The target is the bacterial tRNA threonylcarbamoyladenosine biosynthesis protein TsaE.

Target sequence: MKDLPVTIHFNTLDELEKVSSELFKLGKDTPVWLFEGHMGAGKTTLIKALCKYLGVGSNVHSPTFSLVNEYVAEGNPVYHFDFYRIKDETEALDMGIEEYFDSGAYCFVEWPGKIESLWPAAYLYLNLRADENGMRILEVAKA

Starting minibinder: SEEERRLIVLQAAVNKIKQAVLKTLIEEKGVSKEEAYKRVADVYERVSEEYSGEEGQFMLAREFRKLLEQ

This is the structural model for those sequences.
């Protein structure tokens, strides 16, 4: 069954380990994760928690001067993309993004709308926002 | 919201059309992978200049299918 969007609610950083566990269950065998949400919604904070859950030992930051950071989790690569400042989709194509997406490694992609033409056949779609009370609302769909 | 959920589902469906078109261009019509992706990116760029939301997704599907017409 293609998954219908499911909603996960959370308020605090303490909840992120449980949220991470739930997301890895939902995203089983779907290593490319697309993170939608406005600036400040908490996408990078969530990605840090996901990386920590996987066993990444290094500090995780959004790429500042590149489109991708590579981390290592127990000997396996984990890729964190941020396309906020991408000039056009050809820049992502030129870096060989389809090879990253085909690698089998987790790819956590911020601002994926900037490269919608390059989305892989299978992905986990995550939309993160805050409601009027500051509760984080994470909508998750598997394609 | 229900509208957001509907758009997410529609995006996934349109992405499947995109993938089928890419496969056909590359495997059946002999288009290089690089060129096939450039054609798909060009469709996305043209459609997004004029359309958004659900209408944009329907237009993407229509324009992707046109890439297969001779």
């Amino acid at each position: 069954m293609k998954d219908l969007p499911v909603t996960i609610h959370f308020n605090t950083l303490d909840e992120l380990e449980k949220v991470s566990s739930e997301l890895f269950k939902l995203g089983k065998d779907t290593p490319v994760w697309l993170f939608e949400g406005h600036m400040g919604a908490g996408k990078t904070t969530l990605i840090k928690a996901l990386c920590k859950y996987l066993g990444v030992g290094s500090n995780v930051h959004s790429p500042t001067f590149s489109l991708v950071n590579e981390y290592v989790a127990e000997g396996n690569p984990v890729y964190h993309f941020d396309f906020y400042r991408i000039k056009d989709e050809t820049e992502a194509l030129d870096m060989g993004i389809e090879e990253y997406f085909d690698s089998g490694a987790y790819c956590f992609v911020e601002w994926p709308g900037k490269i919608e033409s390059l989305w892989p056949a299978a992905y986990l779609y995550l939309n993160l926002r805050a409601d009027e009370n500051g509760m984080r609302i994470l909508e998750v769909a598997k394609a | 919201s229900e509208e957001e959920r509907r758009l997410i589902v529609l995006q996934a469906a349109v992405n499947k059309i995109k993938q089928a078109v890419l496969k056909t261009l590359i495997e059946e019509k002999g288009v290089s992978k690089e060129e096939a992706y450039k054609r798909v990116a060009d469709v996305y760029e043209r459609v997004s200049e004029e359309y958004s939301g659900e209408e944009g997704q329907f237009m993407l599907a229509r324009e992707f299918r046109k890439l297969l017409e001779q």

All structures and outcomes here are computational predictions, not measurements.

## Trial 1

True or false: the binder replacement G56->R boosts predicted affinity over the starting design.

Result: True, and by a large margin. G56, in helix 3, has no stable target contact, whereas arginine forms a salt bridge with target E116. Binder Q11 also takes over from Q57 in hydrogen bonding to that glutamate. The new charge pair probably drives the gain, and this design becomes the baseline.

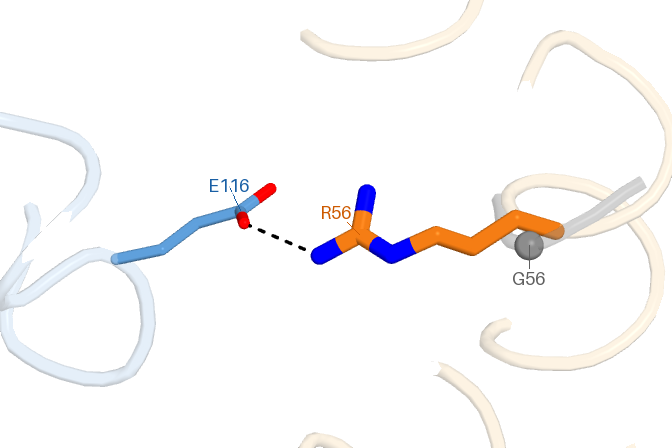
G56->R beside target E116, with the old side chain gray, the new one orange and target residues blue. These views use one predicted model apiece and draw its polar contacts as dashes; some don't hold up in repeat predictions, and the text doesn't count them.

## Trial 2

Does Q19->A leave predicted binding unchanged?

Result: No, it falls sharply, and the baseline stays. Alanine at this helix 1 position still rests against target A121 but loses glutamine's hydrogen bond to the backbone of target W119. A methyl group cannot supply that bond, which likely explains the drop.

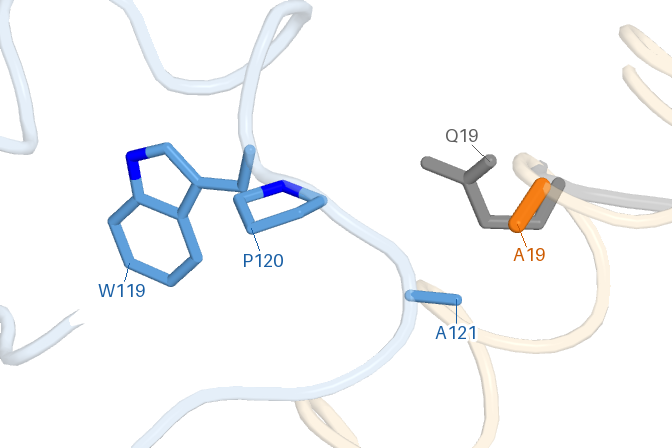
Q19->A with target W119, P120 and A121.

## Trial 3

Were the binder to carry R56->M, how would it fare relative to the baseline?

Result: Likely much worse, so R56 stays. Methionine is long but uncharged and only grazes target E116. Binder Q57 regains its hydrogen bond to that glutamate, apparently a poor substitute for the salt bridge.

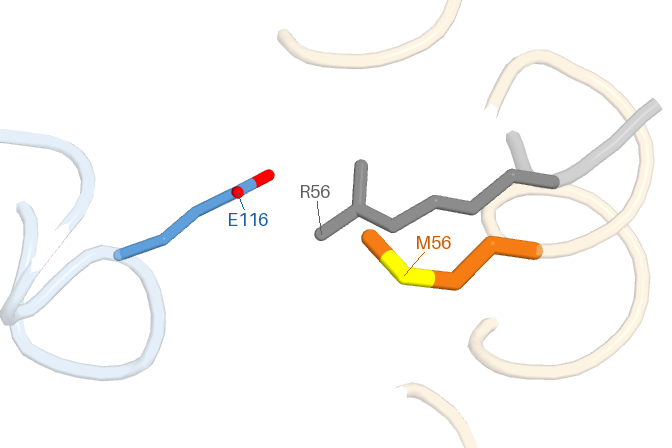
R56->M beside target E116.

## Trial 4

Do R5->K, Q11->I and A41->T together weaken or strengthen binding?

Result: Neither; predicted binding is steady, and none is kept. In helix 1, K5 and I11 still lie against target P5 and W119, respectively, but hydrogen bonds to target T7 and E116 disappear. In helix 2, T41 adds hydrogen bonds to target E89 and S117. The gains and losses may cancel.

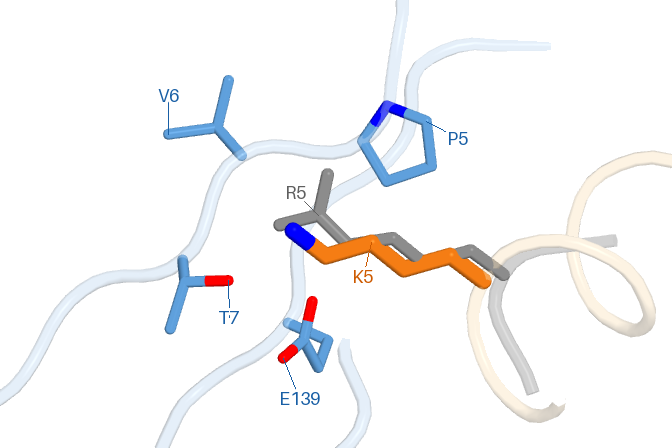
R5->K with target P5, T7 and E139.

## Trial 5

True or false: Q11->F with R37 in place of tyrosine (Y37->R) raises the binder's affinity.

Result: True, predicted affinity rises, and both join the baseline. F11 gives up a hydrogen bond but sets its ring against target E116, W119 and Y125. In helix 2, R37 trades tyrosine's contacts with target L93 and L118 for a salt bridge to target E98, previously paired with binder K33. Aromatic packing, charge pairing or both could be responsible.

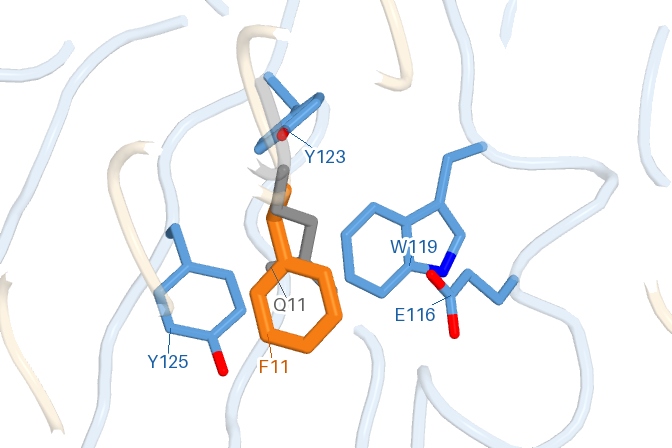
Q11->F with target E116, W119 and Y125.

## Trial 6

Do V9->R and V14->T, both in helix 1, leave binding unchanged?

Result: No, modelled binding goes down, and neither is kept. V9 sits against target P5, while arginine only brushes target L4 and P5. Binder A12 also loses its backbone hydrogen bond to target Y123. Position 14 has no lasting target contact either way, though a polar threonine could unsettle the binder itself.

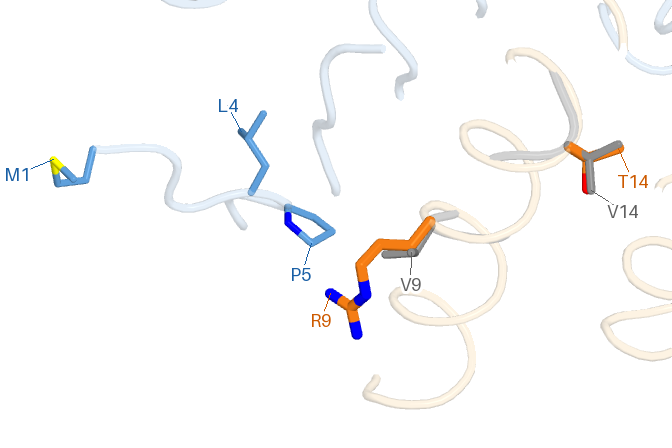
V9->R and V14->T with target M1, L4 and P5.

## Trial 7

How would a binder carrying K16->E compare with the baseline?

Result: Likely on par, and K16 stays. Either side chain at this helix 1 position only skims target K2, probably too loosely for the charge reversal to matter.

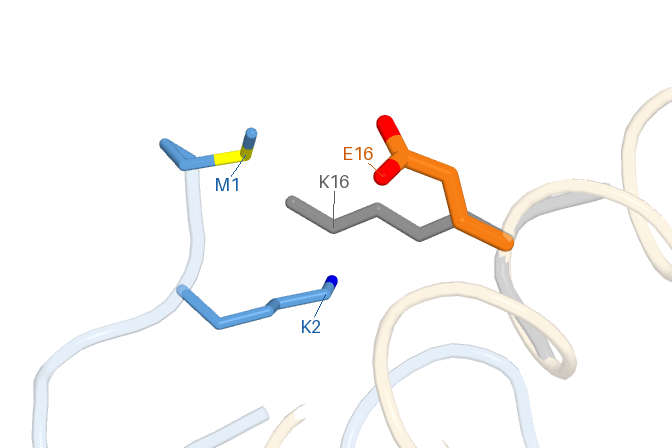
K16->E near target M1 and K2.

## Trial 8

Does combining E4->T, A41->M and E69->N weaken or strengthen binding?

Result: It strengthens predicted binding, and all three enter the baseline. T4, in helix 1, forfeits a salt bridge to target R129 but removes a negative charge near target E139 and settles against that residue and target N127. M41 reaches target E89, T90 and L93, where alanine makes little contact. Position 69, in helix 3, stays off the interface. Reduced repulsion and fuller packing are both plausible causes.

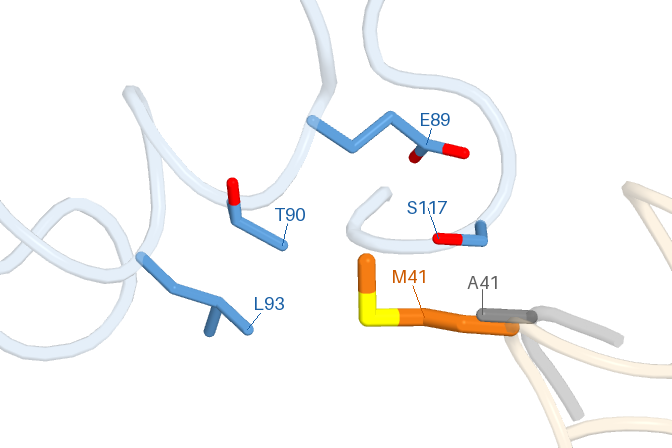
A41->M with target E89, T90 and L93.

## Trial 9

True or false: R5->M, A12->S and N15->L together boost the binder's affinity.

Result: False; expected affinity drops steeply, and the baseline stands. The binder cannot be placed reliably, so its new contacts are unknown. In the baseline, R5 bonds with target P5, T7 and E139, N15 hydrogen bonds to the backbone of target P120, and A12 makes only glancing contact. Nonpolar side chains at 5 and 15 cannot form those bonds, a possible cause.

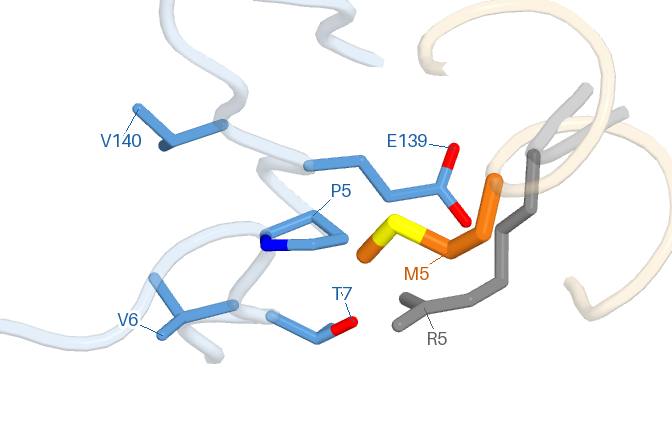
R5->M with target P5, T7 and E139.

## Trial 10

Is binding unchanged by R5->E with Y44->F?

Result: Yes, it is predicted to be about the same, and neither is adopted. E5 still touches target P5 but loses arginine's polar bonds and brings a like charge near target E139. F44, in helix 2, preserves the packing against target E116 and S117. The contacts do not explain why the charge reversal is tolerated.

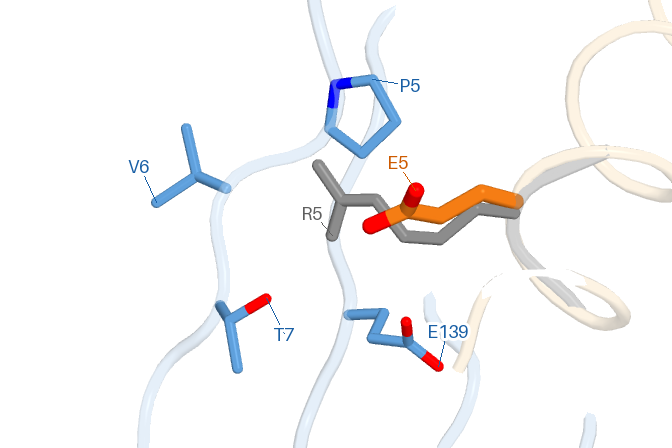
R5->E with target P5, T7 and E139.

## Trial 11

Were the binder to carry Y51->S and F64->L, how would it fare?

Result: Likely level with the baseline, which is retained. Neither loop position 51 nor helix 3 position 64 engages the target before or after, which probably explains the indifference.

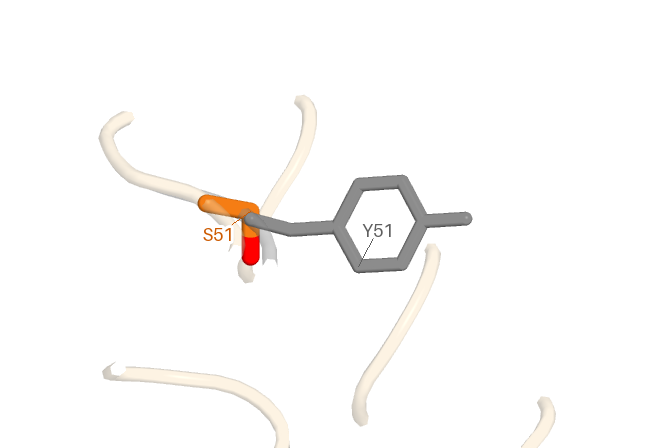
Y51->S, with no target residue close enough to draw.

## Trial 12

Does V9->L weaken or strengthen binding to the target?

Result: Neither; computed binding holds steady, and V9 stays. In the current baseline V9 has no consistent target contact, and leucine only grazes target P5. The salt bridge from binder R5 to target E139 disappears without evident cost, again suggesting it is dispensable.

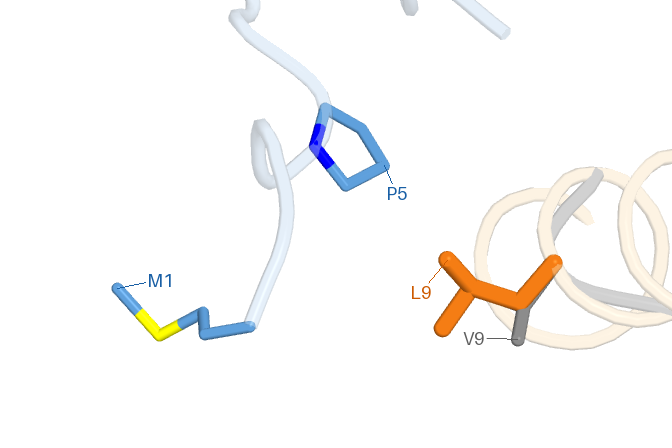
V9->L near target M1 and P5.

## Trial 13

True or false: F11->L increases the binder's affinity.

Result: False; predicted affinity stays level, and F11 remains. Leucine loses contact with target E116 but still nestles against target W119 and Y125. Hydrophobic contact with those rings seems sufficient, even from a nonaromatic side chain.

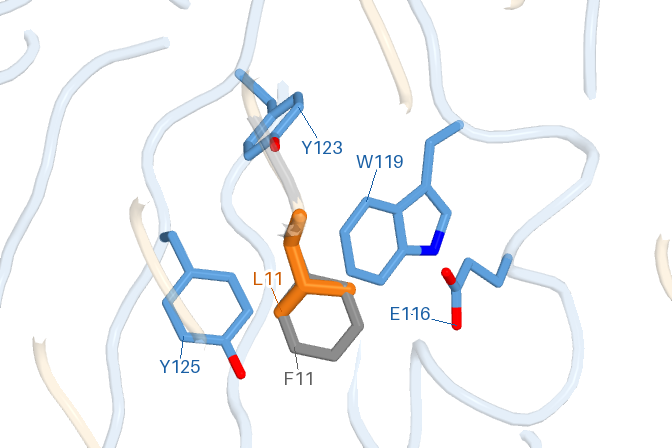
F11->L with target E116, W119 and Y125.

## Trial 14

Do F11->I, Q19->M and R37->V leave binding as it is?

Result: No, predicted binding declines, and the set is dropped. I11 retains only target W119 as a partner, M19 loses the hydrogen bond to that residue's backbone, and V37 cannot pair with target E98, although binder K33 steps in. Any of these could contribute, and the loss at 19 echoes trial 2.

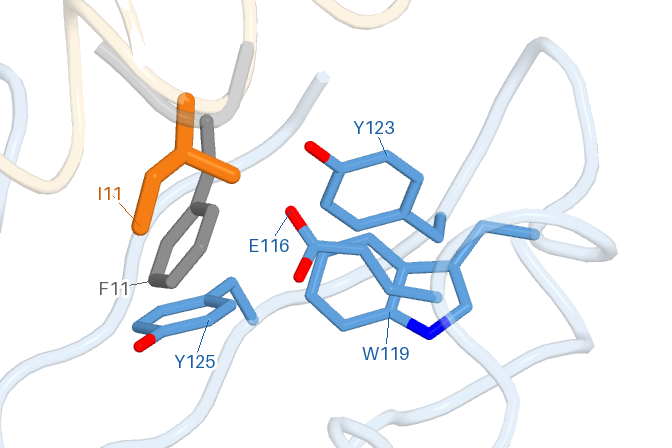
F11->I with target E116, W119 and Y125.

## Trial 15

With N15->I and L60->R, how would the binder compare with the baseline?

Result: Likely far worse, so neither is kept. The modelled complex is too uncertain to show new contacts. Isoleucine cannot reproduce N15's hydrogen bond to the backbone of target P120, while L60, in helix 3, only brushes target E116 to begin with. As in trial 9, losing N15 is a suspect, but neither trial isolates it.

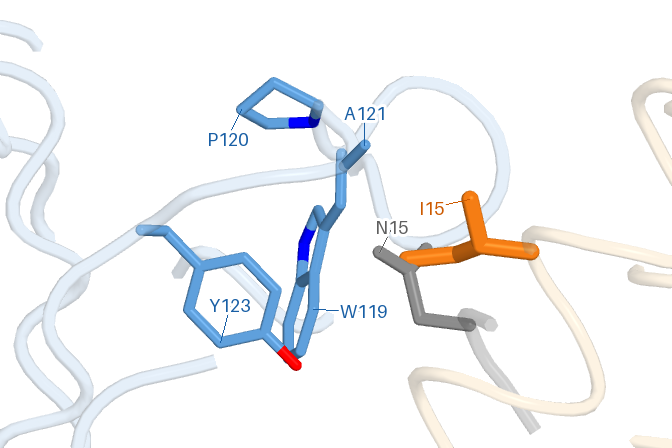
N15->I with target W119, P120 and Y123.

## Trial 16

Does I8->M make binding weaker or stronger?

Result: Neither, by prediction, and I8 stays. Methionine at this helix 1 position keeps contact with target Y125 and exchanges target P5 for E139, V140 and A141. The two ways of packing appear about equally useful.

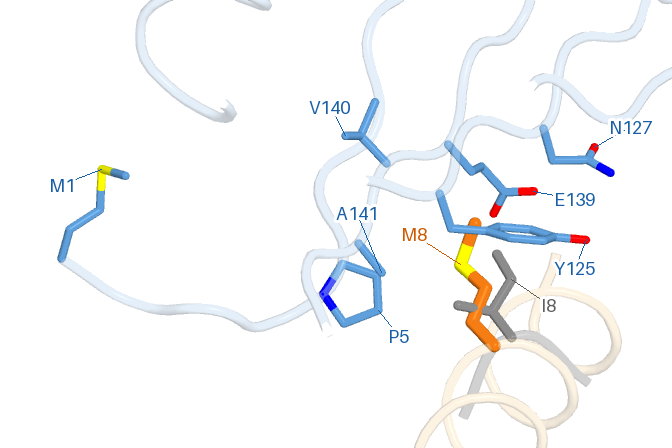
I8->M with target P5, Y125, E139, V140 and A141.

## Trial 17

True or false: A12->I, K18->A and R37->K together improve the binder's affinity.

Result: False; modelled affinity falls a long way, and the baseline holds. A18, in helix 1, loses lysine's hydrogen bonds to the backbone of target S117 and W119, and binder N15 loses its bond to target P120. The bulkier I12 gains only marginal contacts, while K37 keeps the salt bridge to target E98. The lost backbone bonds are a likely cause, though no single replacement can be blamed.

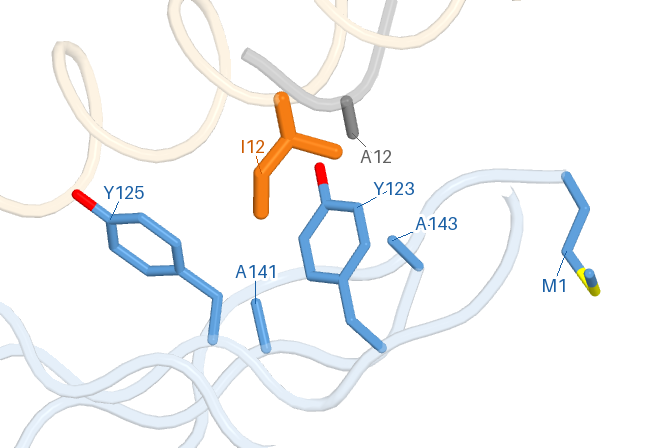
A12->I with target Y123, Y125, A141 and A143.

## Trial 18

Does the combination S1->A, F11->Q and R56->H leave binding unchanged?

Result: No, computed binding weakens, and none is adopted. The binder's first residue loses its backbone hydrogen bond to target E139, Q11 only skims target W119 and Y125, and H56 forms no salt bridge with target E116. Histidine is shorter than arginine and mostly neutral, so it may share methionine's problem in trial 3.

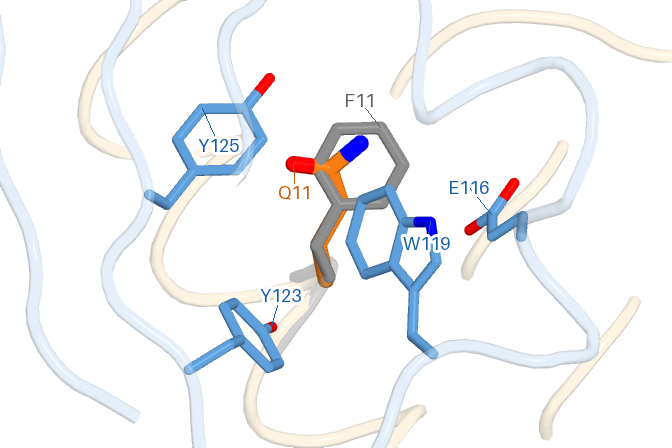
F11->Q with target E116, W119 and Y125.

## Trial 19

Were the binder to carry R5->H, F11->H and M41->S, how would it fare?

Result: Likely much worse than the baseline, which stays. H5 hydrogen bonds to target E139 in place of a salt bridge, H11 lies against target W119 alone, and S41 swaps packing against target E89, T90 and L93 for a hydrogen bond to that glutamate. Since position 5 tolerates other changes, reduced packing at 11 and 41 is the more plausible cause.

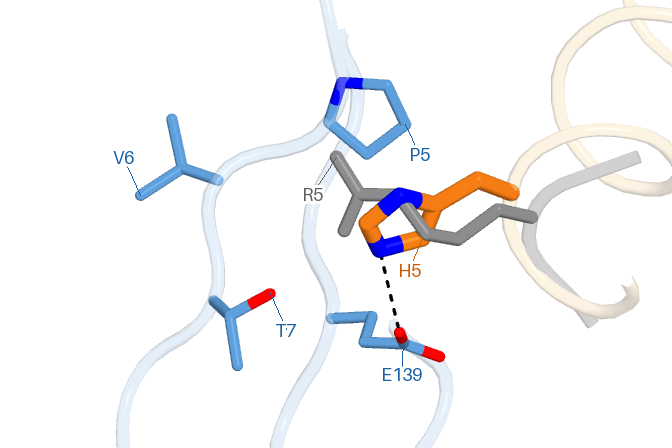
R5->H with target P5, T7 and E139.

## What the target wants

The best design comes from trial 8 and is predicted to bind far better than the start. It carries E4->T, Q11->F, Y37->R, A41->M, G56->R and E69->N.

Final sequence: SEETRRLIVLFAAVNKIKQAVLKTLIEEKGVSKEEARKRVMDVYERVSEEYSGEERQFMLAREFRKLLNQ

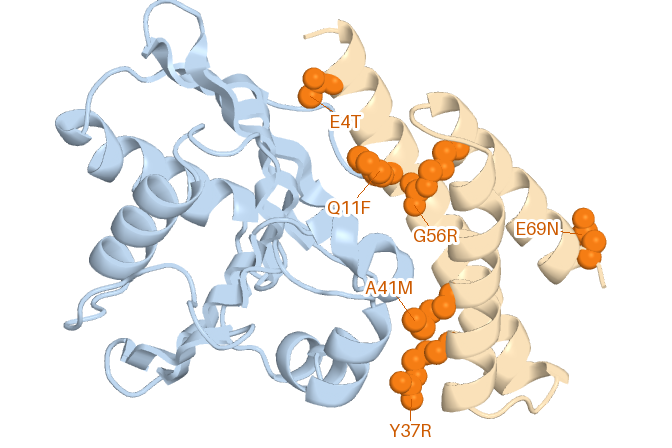
The final complex, with the target pale blue, the binder pale orange and side chains that differ from the start as orange spheres.

The predictions most clearly favor arginine at binder position 56, paired with target E116, and glutamine at 19, hydrogen bonded to the backbone of target W119. Single replacements support both. They also favor the hydrogen bond donors N15 and K18 on the binder, facing the target backbone from S117 to P120, though that evidence comes from combined replacements.

Around this core, the better designs carry a hydrophobic side chain at 11, phenylalanine or leucine, that reaches both target W119 and Y125. They also have a positive residue at 37 for target E98, methionine at 41 against target E89, T90 and L93, and a neutral threonine at 4 beside target E139. Their individual contributions remain unresolved.

Binder positions 5, 8, 16, 44, 51 and 64 tolerate some variation. The predictions argue against removing the charge at 56, putting nonpolar side chains at 15, 18 or 19, or trading the packing at 11 and 41 for smaller polar groups.